Engineer: A phenylalanine on a strand sits at the centre of this site on ErpA, a putative iron-sulfur cluster insertion protein from Cupriavidus metallidurans.

The target is: MNAVAEAPATEDVPAPFVFTDSAADKVKQLIEEEGNAELKLRVFVQGGGCSGFQYGFTFDEDVNEDDTTMVKNGVTLLIDSMSYQYLVGAEIDYKEDINGAQFVIKNPNASTTCGCGSSFSV

The starting antibody Fv is: VH: QITLKESGPTLVKPTQTLTLTCTFSGFSSSSEALQASWIRQPPGKALEWLASISAPDVNYNNPSLKSRLTVTKDTSKNQVVLTMTNMDPVDTATYYCARANYKGASGLVMDVWGQGTLVTVSS VL: DIQMTQSPSSLSTSVGDRVTITCRASQGIDNKLAWYQQKPGKAPKLLIYAASTLQSGVASRFSGSGSGTDFTFTISSLQPEDVATYFCQQYYSTPWTFGQGTKLEIK

In silico complex, binder last:
Amino acid sequence: MNAVAEAPATEDVPAPFVFTDSAADKVKQLIEEEGNAELKLRVFVQGGGCSGFQYGFTFDEDVNEDDTTMVKNGVTLLIDSMSYQYLVGAEIDYKEDINGAQFVIKNPNASTTCGCGSSFSV
Amino acid sequence: QITLKESGPTLVKPTQTLTLTCTFSGFSSSSEALQASWIRQPPGKALEWLASISAPDVNYNNPSLKSRLTVTKDTSKNQVVLTMTNMDPVDTATYYCARANYKGASGLVMDVWGQGTLVTVSS
Amino acid sequence: DIQMTQSPSSLSTSVGDRVTITCRASQGIDNKLAWYQQKPGKAPKLLIYAASTLQSGVASRFSGSGSGTDFTFTISSLQPEDVATYFCQQYYSTPWTFGQGTKLEIK
Repeated sequence: MNAVAEAPATEDVPAPFVFTDSAADKVKQLIEEEGNAELKLRVFVQGGGCSGFQYGFTFDEDVNEDDTTMVKNGVTLLIDSMSYQYLVGAEIDYKEDINGAQFVIKNPNASTTCGCGSSFSV
Repeated sequence: QITLKESGPTLVKPTQTLTLTCTFSGFSSSSEALQASWIRQPPGKALEWLASISAPDVNYNNPSLKSRLTVTKDTSKNQVVLTMTNMDPVDTATYYCARANYKGASGLVMDVWGQGTLVTVSS
Repeated sequence: DIQMTQSPSSLSTSVGDRVTITCRASQGIDNKLAWYQQKPGKAPKLLIYAASTLQSGVASRFSGSGSGTDFTFTISSLQPEDVATYFCQQYYSTPWTFGQGTKLEIK
């Protein structure tokens, strides 16, 4: 019974972005390796890649007035207002396989996604 | 304040693998995420972006060189490392590292550069 | 790939003159354009990003304008220390690409 009980439509705007536990834990590890507890994960959209848009990732100490924020497992995620429209409802995960480890984004807003998962079109 | 310095061999032979290290120093406590780009400049020619690594270890590579490039980092040493395989005389260039700094809506900007290191590829 | 075309390729002018350099992108890049100064034997120095935003510590005689495909870099009054090669760079879309440069000399 999914929906309406969580149809938190009456709650604040649904989270524009979802972290899995795996992704949050990995980001937490990386922040600890940087040695700066004030760091937050910033996710943004830039041009490039095989499908025309590309996910950008960086650490940032600052929260801007136009940022959407969320917290999971002690990690703060930031998305700027311009990137928000491309990322609403997306899920970031962290996966490891034979070829390595990487962040993977499942983006319901993408009309195409490159085979590697790091590029998309709308 | 923040300074970057490239180090590594200045002469390599064709087919060898080049490894260059960019060492960051002089960090301010207010913006110390370790992230960088590698750029090269053949003598008398335009700059060419090679690759970037973001602070959460996400790589962005120039597709023309993607199979030859690996960028890694070691935050305990404040280092970013470029590995470039199968070097050829056309790869002779000055190699720079530069800090990639997020400027909000202005994007990622290469605002501090190392002095560069000339790498010559010849027999 | 987005090609960046600069003009002129070289320029020789006098101290105190106004210098104008143009950069054209092969497709729209919004305002994601940077200008660099590179002196002989030295690394590039960032002067301007986001087409018109002056980098911290850069003299106010440097300015930039434009958006989309056409961009202009200006030195309002040329100084002797401004002898250098100037590059534009787009960072709208990877691969990030640079103009071929404009070599500026003083007569």

Analyst: All structures and shifts in binding here are computed, and no measurement confirms them. H: and L: mark the antibody's heavy and light chains, each numbered sequentially; unprefixed residues are the target's.

Engineer: H:V58 rests on F57, and H:A105 grazes M82. Is the H:V58L/H:A105L variant predicted to be the better binder?

Analyst: No, predicted comparable. In a shifted pose, H:L58 adds L30, F59 and F103, and H:L105 meets D80. H:P56 loses L41 and F57, perhaps cancelling the gain.

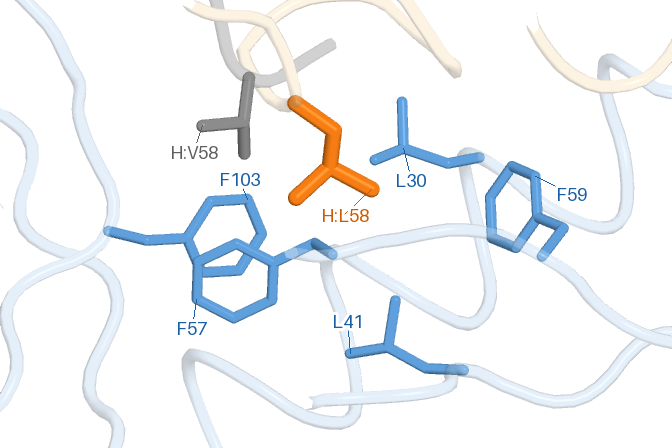
H:V58L near F57, F59 and F103, with the old side chain gray, the new orange and target residues blue. Throughout, dashed lines are the polar contacts of just the one model drawn; a bond that most other predictions lack is treated as absent in the text.

Engineer: H:L34's backbone hydrogen-bonds to E34, and L:T94 bonds to G47 and Q54. Does H:L34G/L:T94Y raise, lower or preserve binding?

Analyst: It preserves it, as modelled. The pose moves, H:G34 brushes T58, and L:Y94 bonds to Q46 and lies against Q54. Heavy-chain bonds lost at F57 and T58 may offset that.

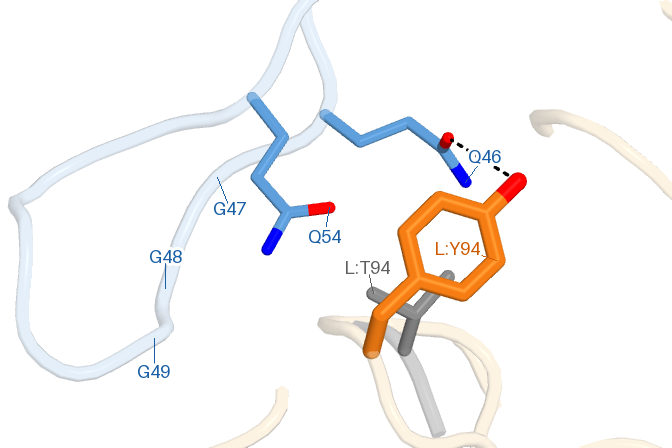
L:T94Y beside Q46, G47 and Q54.

Engineer: H:P56 touches L41 and F57 through F59; H:Y102 covers R42, F44 and T58 and bonds to D80. Is H:P56W/H:Y102V positive, negative or null for affinity?

Analyst: Strongly negative, by prediction. No reliable pose emerges, so crowding by tryptophan and lost tyrosine packing are only guesses.

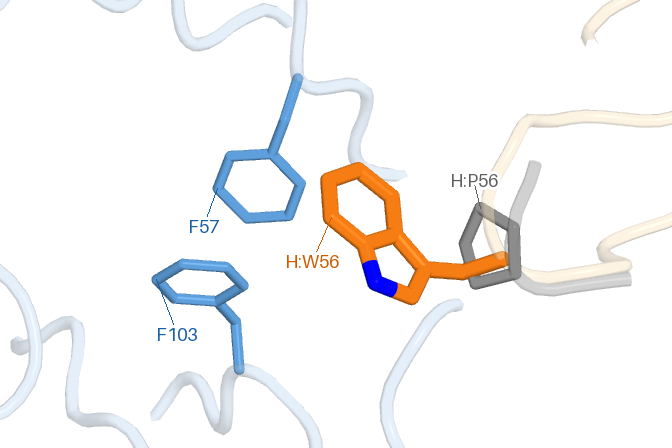
H:P56W near F57 and F103, with the old binder overlaid on the new pose.

Engineer: H:A55 touches F59, H:D57 grazes L30, H:V58 meets F57, and L:T94 bonds to G47 and Q54. Does H:A55P/H:D57G/H:V58F/L:T94Y reduce affinity?

Analyst: No, predicted affinity stays as is. H:P55 adds T58, H:G57 sits free, H:F58 adds F103 and V122, and L:Y94 engages Q46 and Q54. Again, lost bonds to F57 and T58 may balance the extra packing.

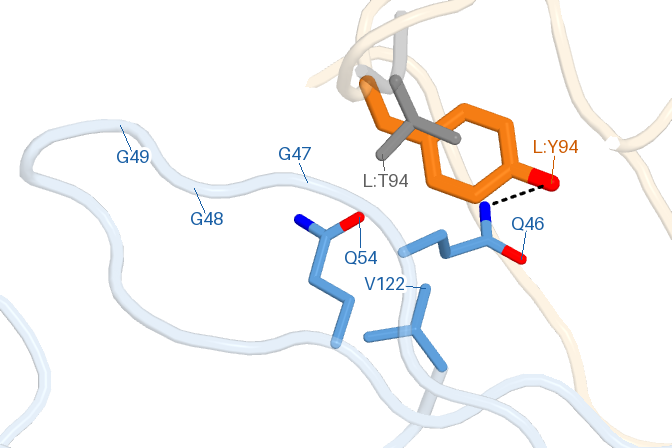
L:T94Y with Q46, Q54 and V122.

Engineer: H:Y60 bonds to the backbone of Y55 and F57, beside H:V58 on F57. In which direction does H:V58L/H:Y60K push binding?

Analyst: Downward, in the prediction, with the pose uncertain. Since H:L58 is tolerated in another variant, suspicion falls on the lysine.

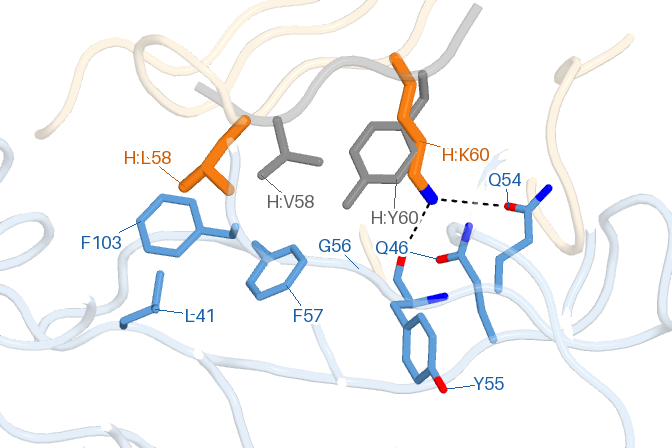
H:V58L/H:Y60K near Y55, F57 and F103.

Engineer: H:Q35 bonds to T58, H:P56 and H:V58 share F57, and H:Y102 covers R42 and F44. Is binding lower or higher after H:Q35Y/H:P56Y/H:V58L/H:Y102M?

Analyst: Lower, as computed. Without a dependable pose, contacts cannot say which change is responsible.

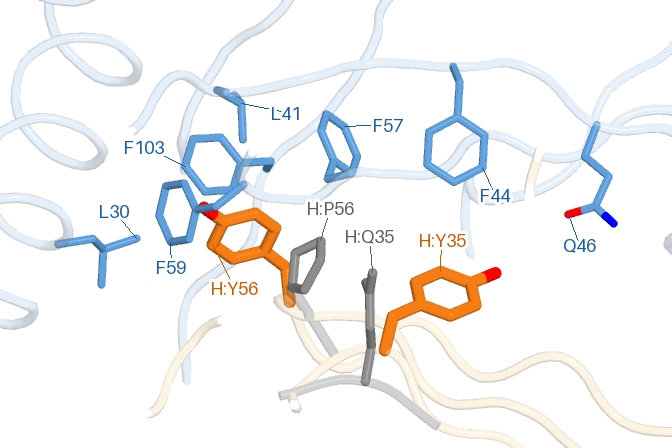
H:Q35Y/H:P56Y near F44, F57 and F59, with the old binder overlaid on the new pose.

Engineer: H:S30 grazes E61, H:A33 touches F59, H:Y102 covers R42 and F44, and L:S93 holds G47 and G48. Is H:S30K/H:A33V/H:Y102Q/L:S93H predicted to bind better?

Analyst: No, predicted far worse, and its placement is unclear. Every variant replacing H:Y102 so far suffers, suggesting the ring matters, though it never changes alone.

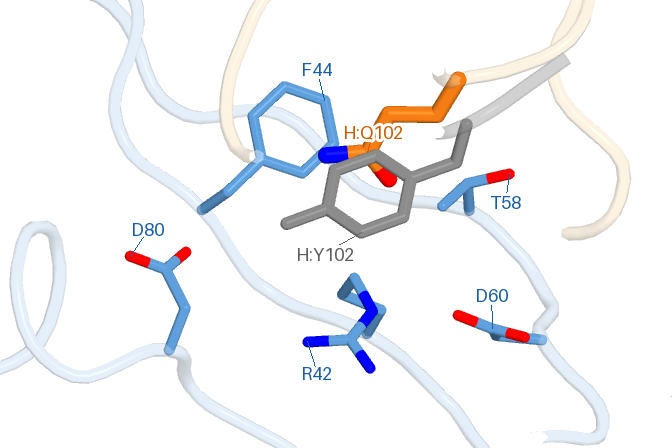
H:Y102Q among R42, F44, T58 and D80.

Engineer: H:S30 and H:E32 skim E61, the latter also E34. Does H:S30A/H:E32N raise, lower or preserve binding?

Analyst: It is predicted to preserve it. H:A30 skims N36 and E61, and H:N32 skims L39 and E61, probably too lightly to matter.

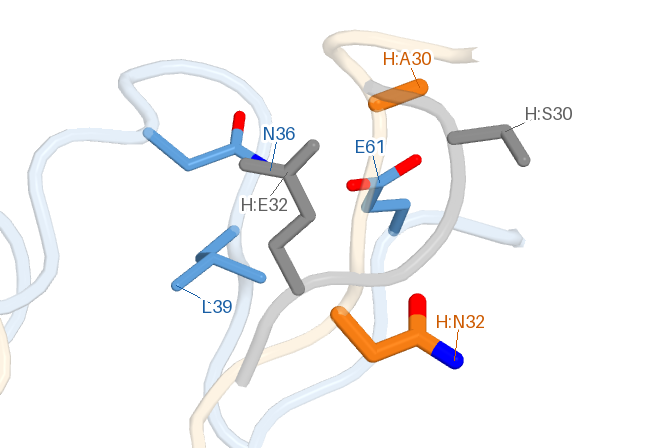
H:S30A/H:E32N near N36, L39 and E61.

Engineer: H:Q35 bonds to T58, and H:A55 touches F59. How does H:Q35I/H:A55F rate for affinity?

Analyst: Positive, by prediction, so it replaces the start as the running best. The pose shifts, H:I35 meets F44, and H:F55 nestles among L30, L41, F57 and F59. Burying this hydrophobic surface plausibly helps, though neither change earns separate credit.

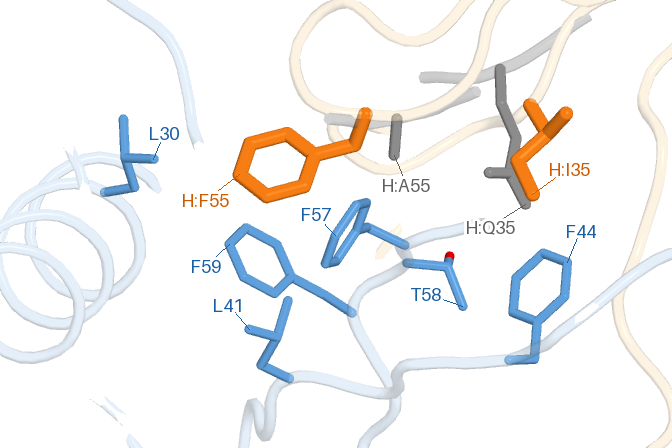
H:Q35I/H:A55F among L30, L41, F44, F57 and F59, with the old binder overlaid on the new pose.

Engineer: H:F55 occupies that patch, H:S54 bonds to F57's backbone, H:P56 touches F57 and F103, and L:D30 has no steady partner. Does H:S54D/H:F55P/H:P56L/L:D30S reduce affinity?

Analyst: Yes, predicted affinity drops sharply. The pose is unresolved; proline may sacrifice the ring's packing and constrain the loop differently.

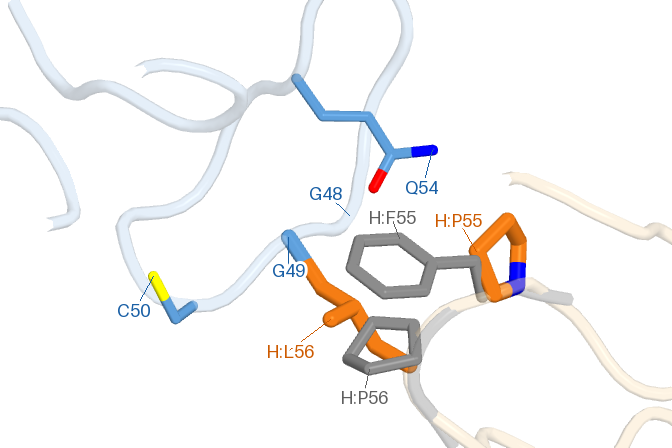
H:F55P/H:P56L with G48, G49, C50 and Q54, with the old binder overlaid on the new pose.

Engineer: H:F55 spans L30, L41, F57 and F59, while L:T94 bonds to G47, G49 and Q54. Which way does H:F55V/L:T94Y push binding?

Analyst: Steeply downward, as modelled. H:V55 reaches only F57 and F103, L:Y94 lies on Q46, G48 and Q54 while keeping the G47 bond, and H:S54 loses its bond. In this loop, valine seems to leave the patch underfilled.

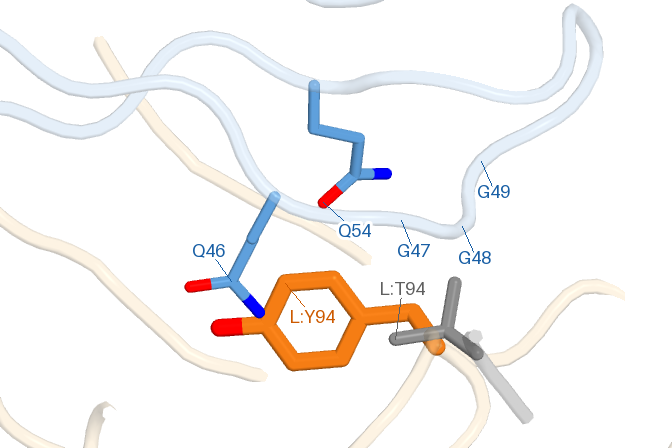
L:T94Y beside Q46, G47, G48 and Q54.

Engineer: H:F27 has no lasting target contact, and L:S93 bonds to G48's backbone. Is binding lower or higher after H:F27K/L:S93Y?

Analyst: Neither; the prediction is essentially the same. H:K27 stays unengaged, and L:Y93 lies over G47 and G48, apparently trading hydrogen bonding for packing.

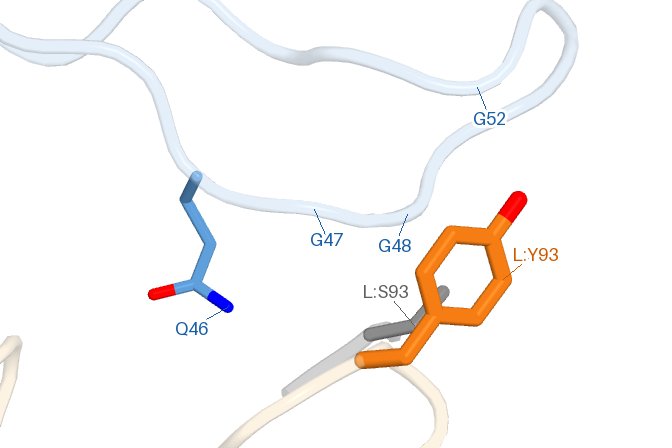
L:S93Y beside G47 and G48.

Engineer: H:S54 bonds to F57, H:F55 and H:P56 cover the hydrophobic patch, and L:T94 bonds to the glycine loop and Q54. Is H:S54D/H:F55V/H:P56L/L:T94Y predicted to be the better binder?

Analyst: Yes, predicted better, and it becomes the running best. H:D54 touches F57, H:V55 spans F57 through F59, H:L56 reaches L41, F57 and F103, and L:Y94 rests on Q54. Only H:S54D/H:P56L separates this from the much poorer H:F55V/L:T94Y, so that pair makes the difference, perhaps because leucine supplies the bulk valine lacks.

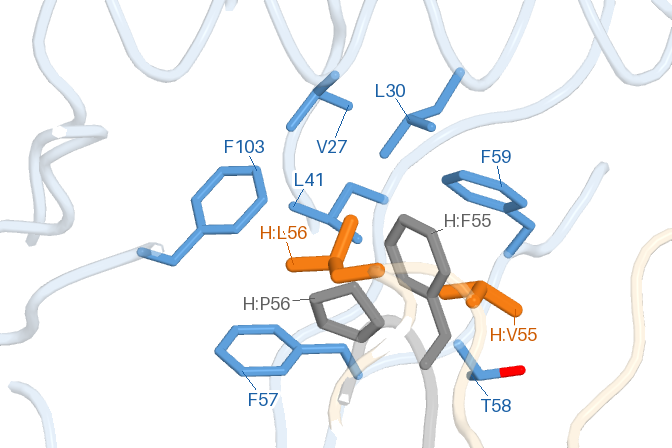
H:F55V/H:P56L among L41, F57, F59 and F103.

Engineer: H:A33 and H:V55 share F59, H:Y102 holds R42, F44 and D80, and L:Y92 grazes G47 and G48. Does H:A33M/H:V55P/H:Y102A/L:Y92W raise, lower or preserve binding?

Analyst: It lowers predicted binding greatly. No trustworthy pose explains why, but removing H:Y102 again accompanies a loss.

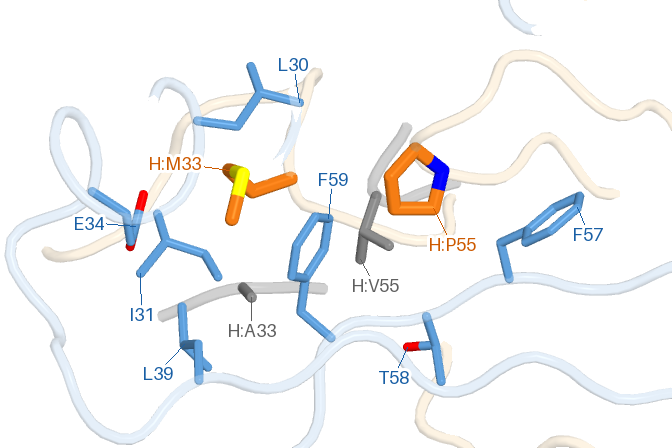
H:A33M/H:V55P near E34, F57 and F59.

Engineer: Neither H:V58 nor L:K32 now contacts the target consistently. Is H:V58I/L:K32Y positive, negative or null for affinity?

Analyst: Positive, as computed, making it the running best. H:I58 leans on F57 and F103, and L:Y32 on Q46, which also gains bonds from the H:L108 and L:Y91 backbones. Engaging idle positions probably helps, though their shares are unknown.

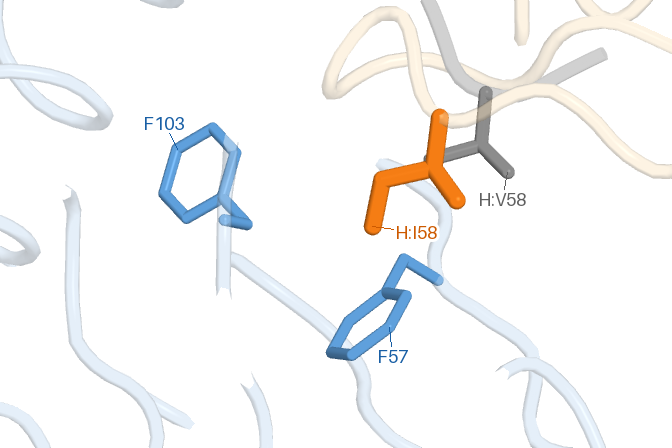
H:V58I beside F57 and F103.

Engineer: H:S29's backbone bonds to N36, H:S31 touches E61, L:Y32 covers Q46, and L:W96 grazes Q54. Does H:S29T/H:S31N/L:Y32L/L:W96Q reduce affinity?

Analyst: Yes, it reduces predicted affinity. H:N31 adds a backbone bond to E61, but H:T29 loosens from N36, L:L32 leaves Q46, and L:Q96 has no partner. The shifted pose also costs contacts with L41 and F103, which may contribute.

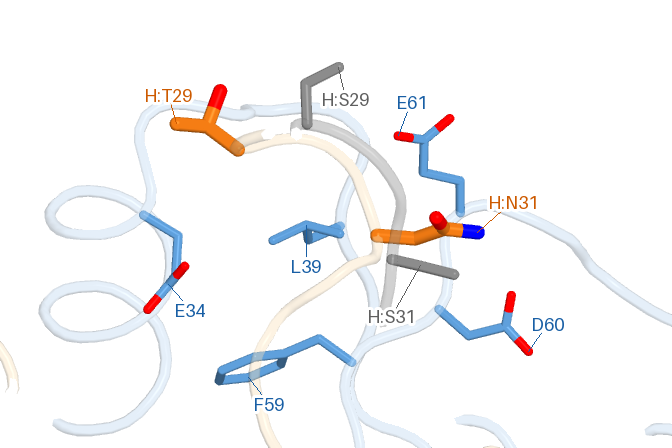
H:S29T/H:S31N near E34 and E61.

Engineer: H:L34 is unengaged, H:I35 touches T58, H:G107 grazes Q46, and H:L108's backbone bonds to Q46. In which direction does H:L34G/H:I35Q/H:G107R/H:L108I push binding?

Analyst: Nowhere; predicted binding stays put. H:R107 bonds to S83 and V45's backbone, H:I108 meets F44, and H:G34 brushes T58. H:Q35 disengages and L:Y32 loses Q46, possibly evening the exchange.

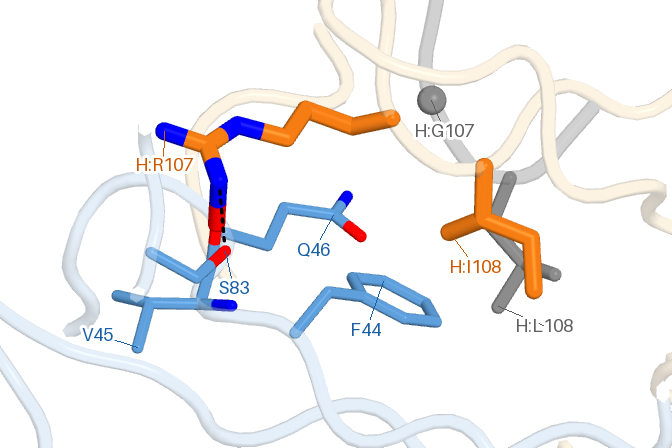
H:G107R/H:L108I among F44, V45, Q46 and S83.

Engineer: H:A33 skims T58 and F59, and H:I35 rests on T58. Is binding lower or higher after H:A33R/H:I35Q?

Analyst: Neither, as modelled. H:R33 bonds to F59's backbone, and H:Q35 to T58 and F57's backbone. These bonds may merely repay the cost of displacing water.

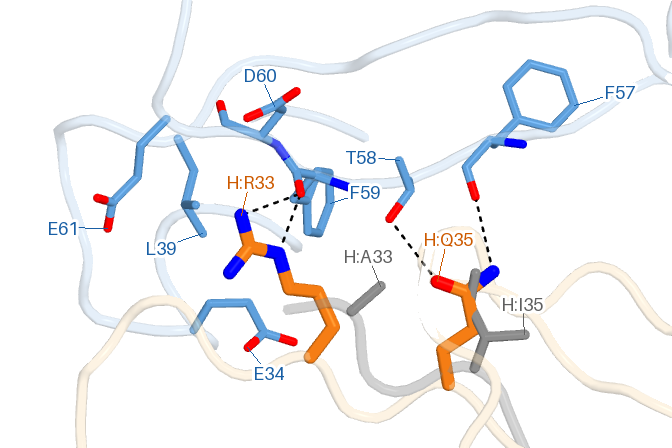
H:A33R/H:I35Q along F57, T58 and F59.

Engineer: Which design is best overall?

Analyst: The one carrying H:Q35I/H:S54D/H:A55V/H:P56L/H:V58I/L:K32Y/L:T94Y. It is predicted to bind far better than the start, with a confidently modelled interface.

Its sequence is: VH: QITLKESGPTLVKPTQTLTLTCTFSGFSSSSEALIASWIRQPPGKALEWLASIDVLDINYNNPSLKSRLTVTKDTSKNQVVLTMTNMDPVDTATYYCARANYKGASGLVMDVWGQGTLVTVSS VL: DIQMTQSPSSLSTSVGDRVTITCRASQGIDNYLAWYQQKPGKAPKLLIYAASTLQSGVASRFSGSGSGTDFTFTISSLQPEDVATYFCQQYYSYPWTFGQGTKLEIK

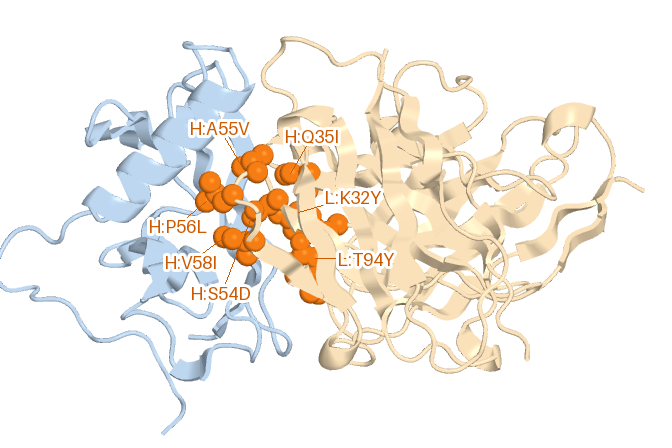
The whole final complex, with the target pale blue, the binder pale orange and side chains differing from the start as orange spheres.

Engineer: What does this target want from a binder?

Analyst: The predictions favor hydrophobic cover over F57 and its neighbours L41, F59 and F103, supplied by branched side chains at H:V55, H:L56 and H:I58 alongside H:D54. These positions are best chosen together, since valine at H:55 fares well or badly depending on its neighbours. Around that core, they favor H:I35 on T58, though glutamine is tolerated, and tyrosines, whose broad rings suit partly polar surfaces: H:Y102 on R42, F44 and T58, H:Y60 on S118, L:Y32 on Q46 and L:Y94 on Q54.

They disfavor variants that replace H:Y102, H:Y60 or L:Y32, or put a large aromatic at H:56, although each warning rests on combined changes. Extra hydrogen bonds or contacts bring no dependable predicted gain, especially when existing ones are lost in exchange.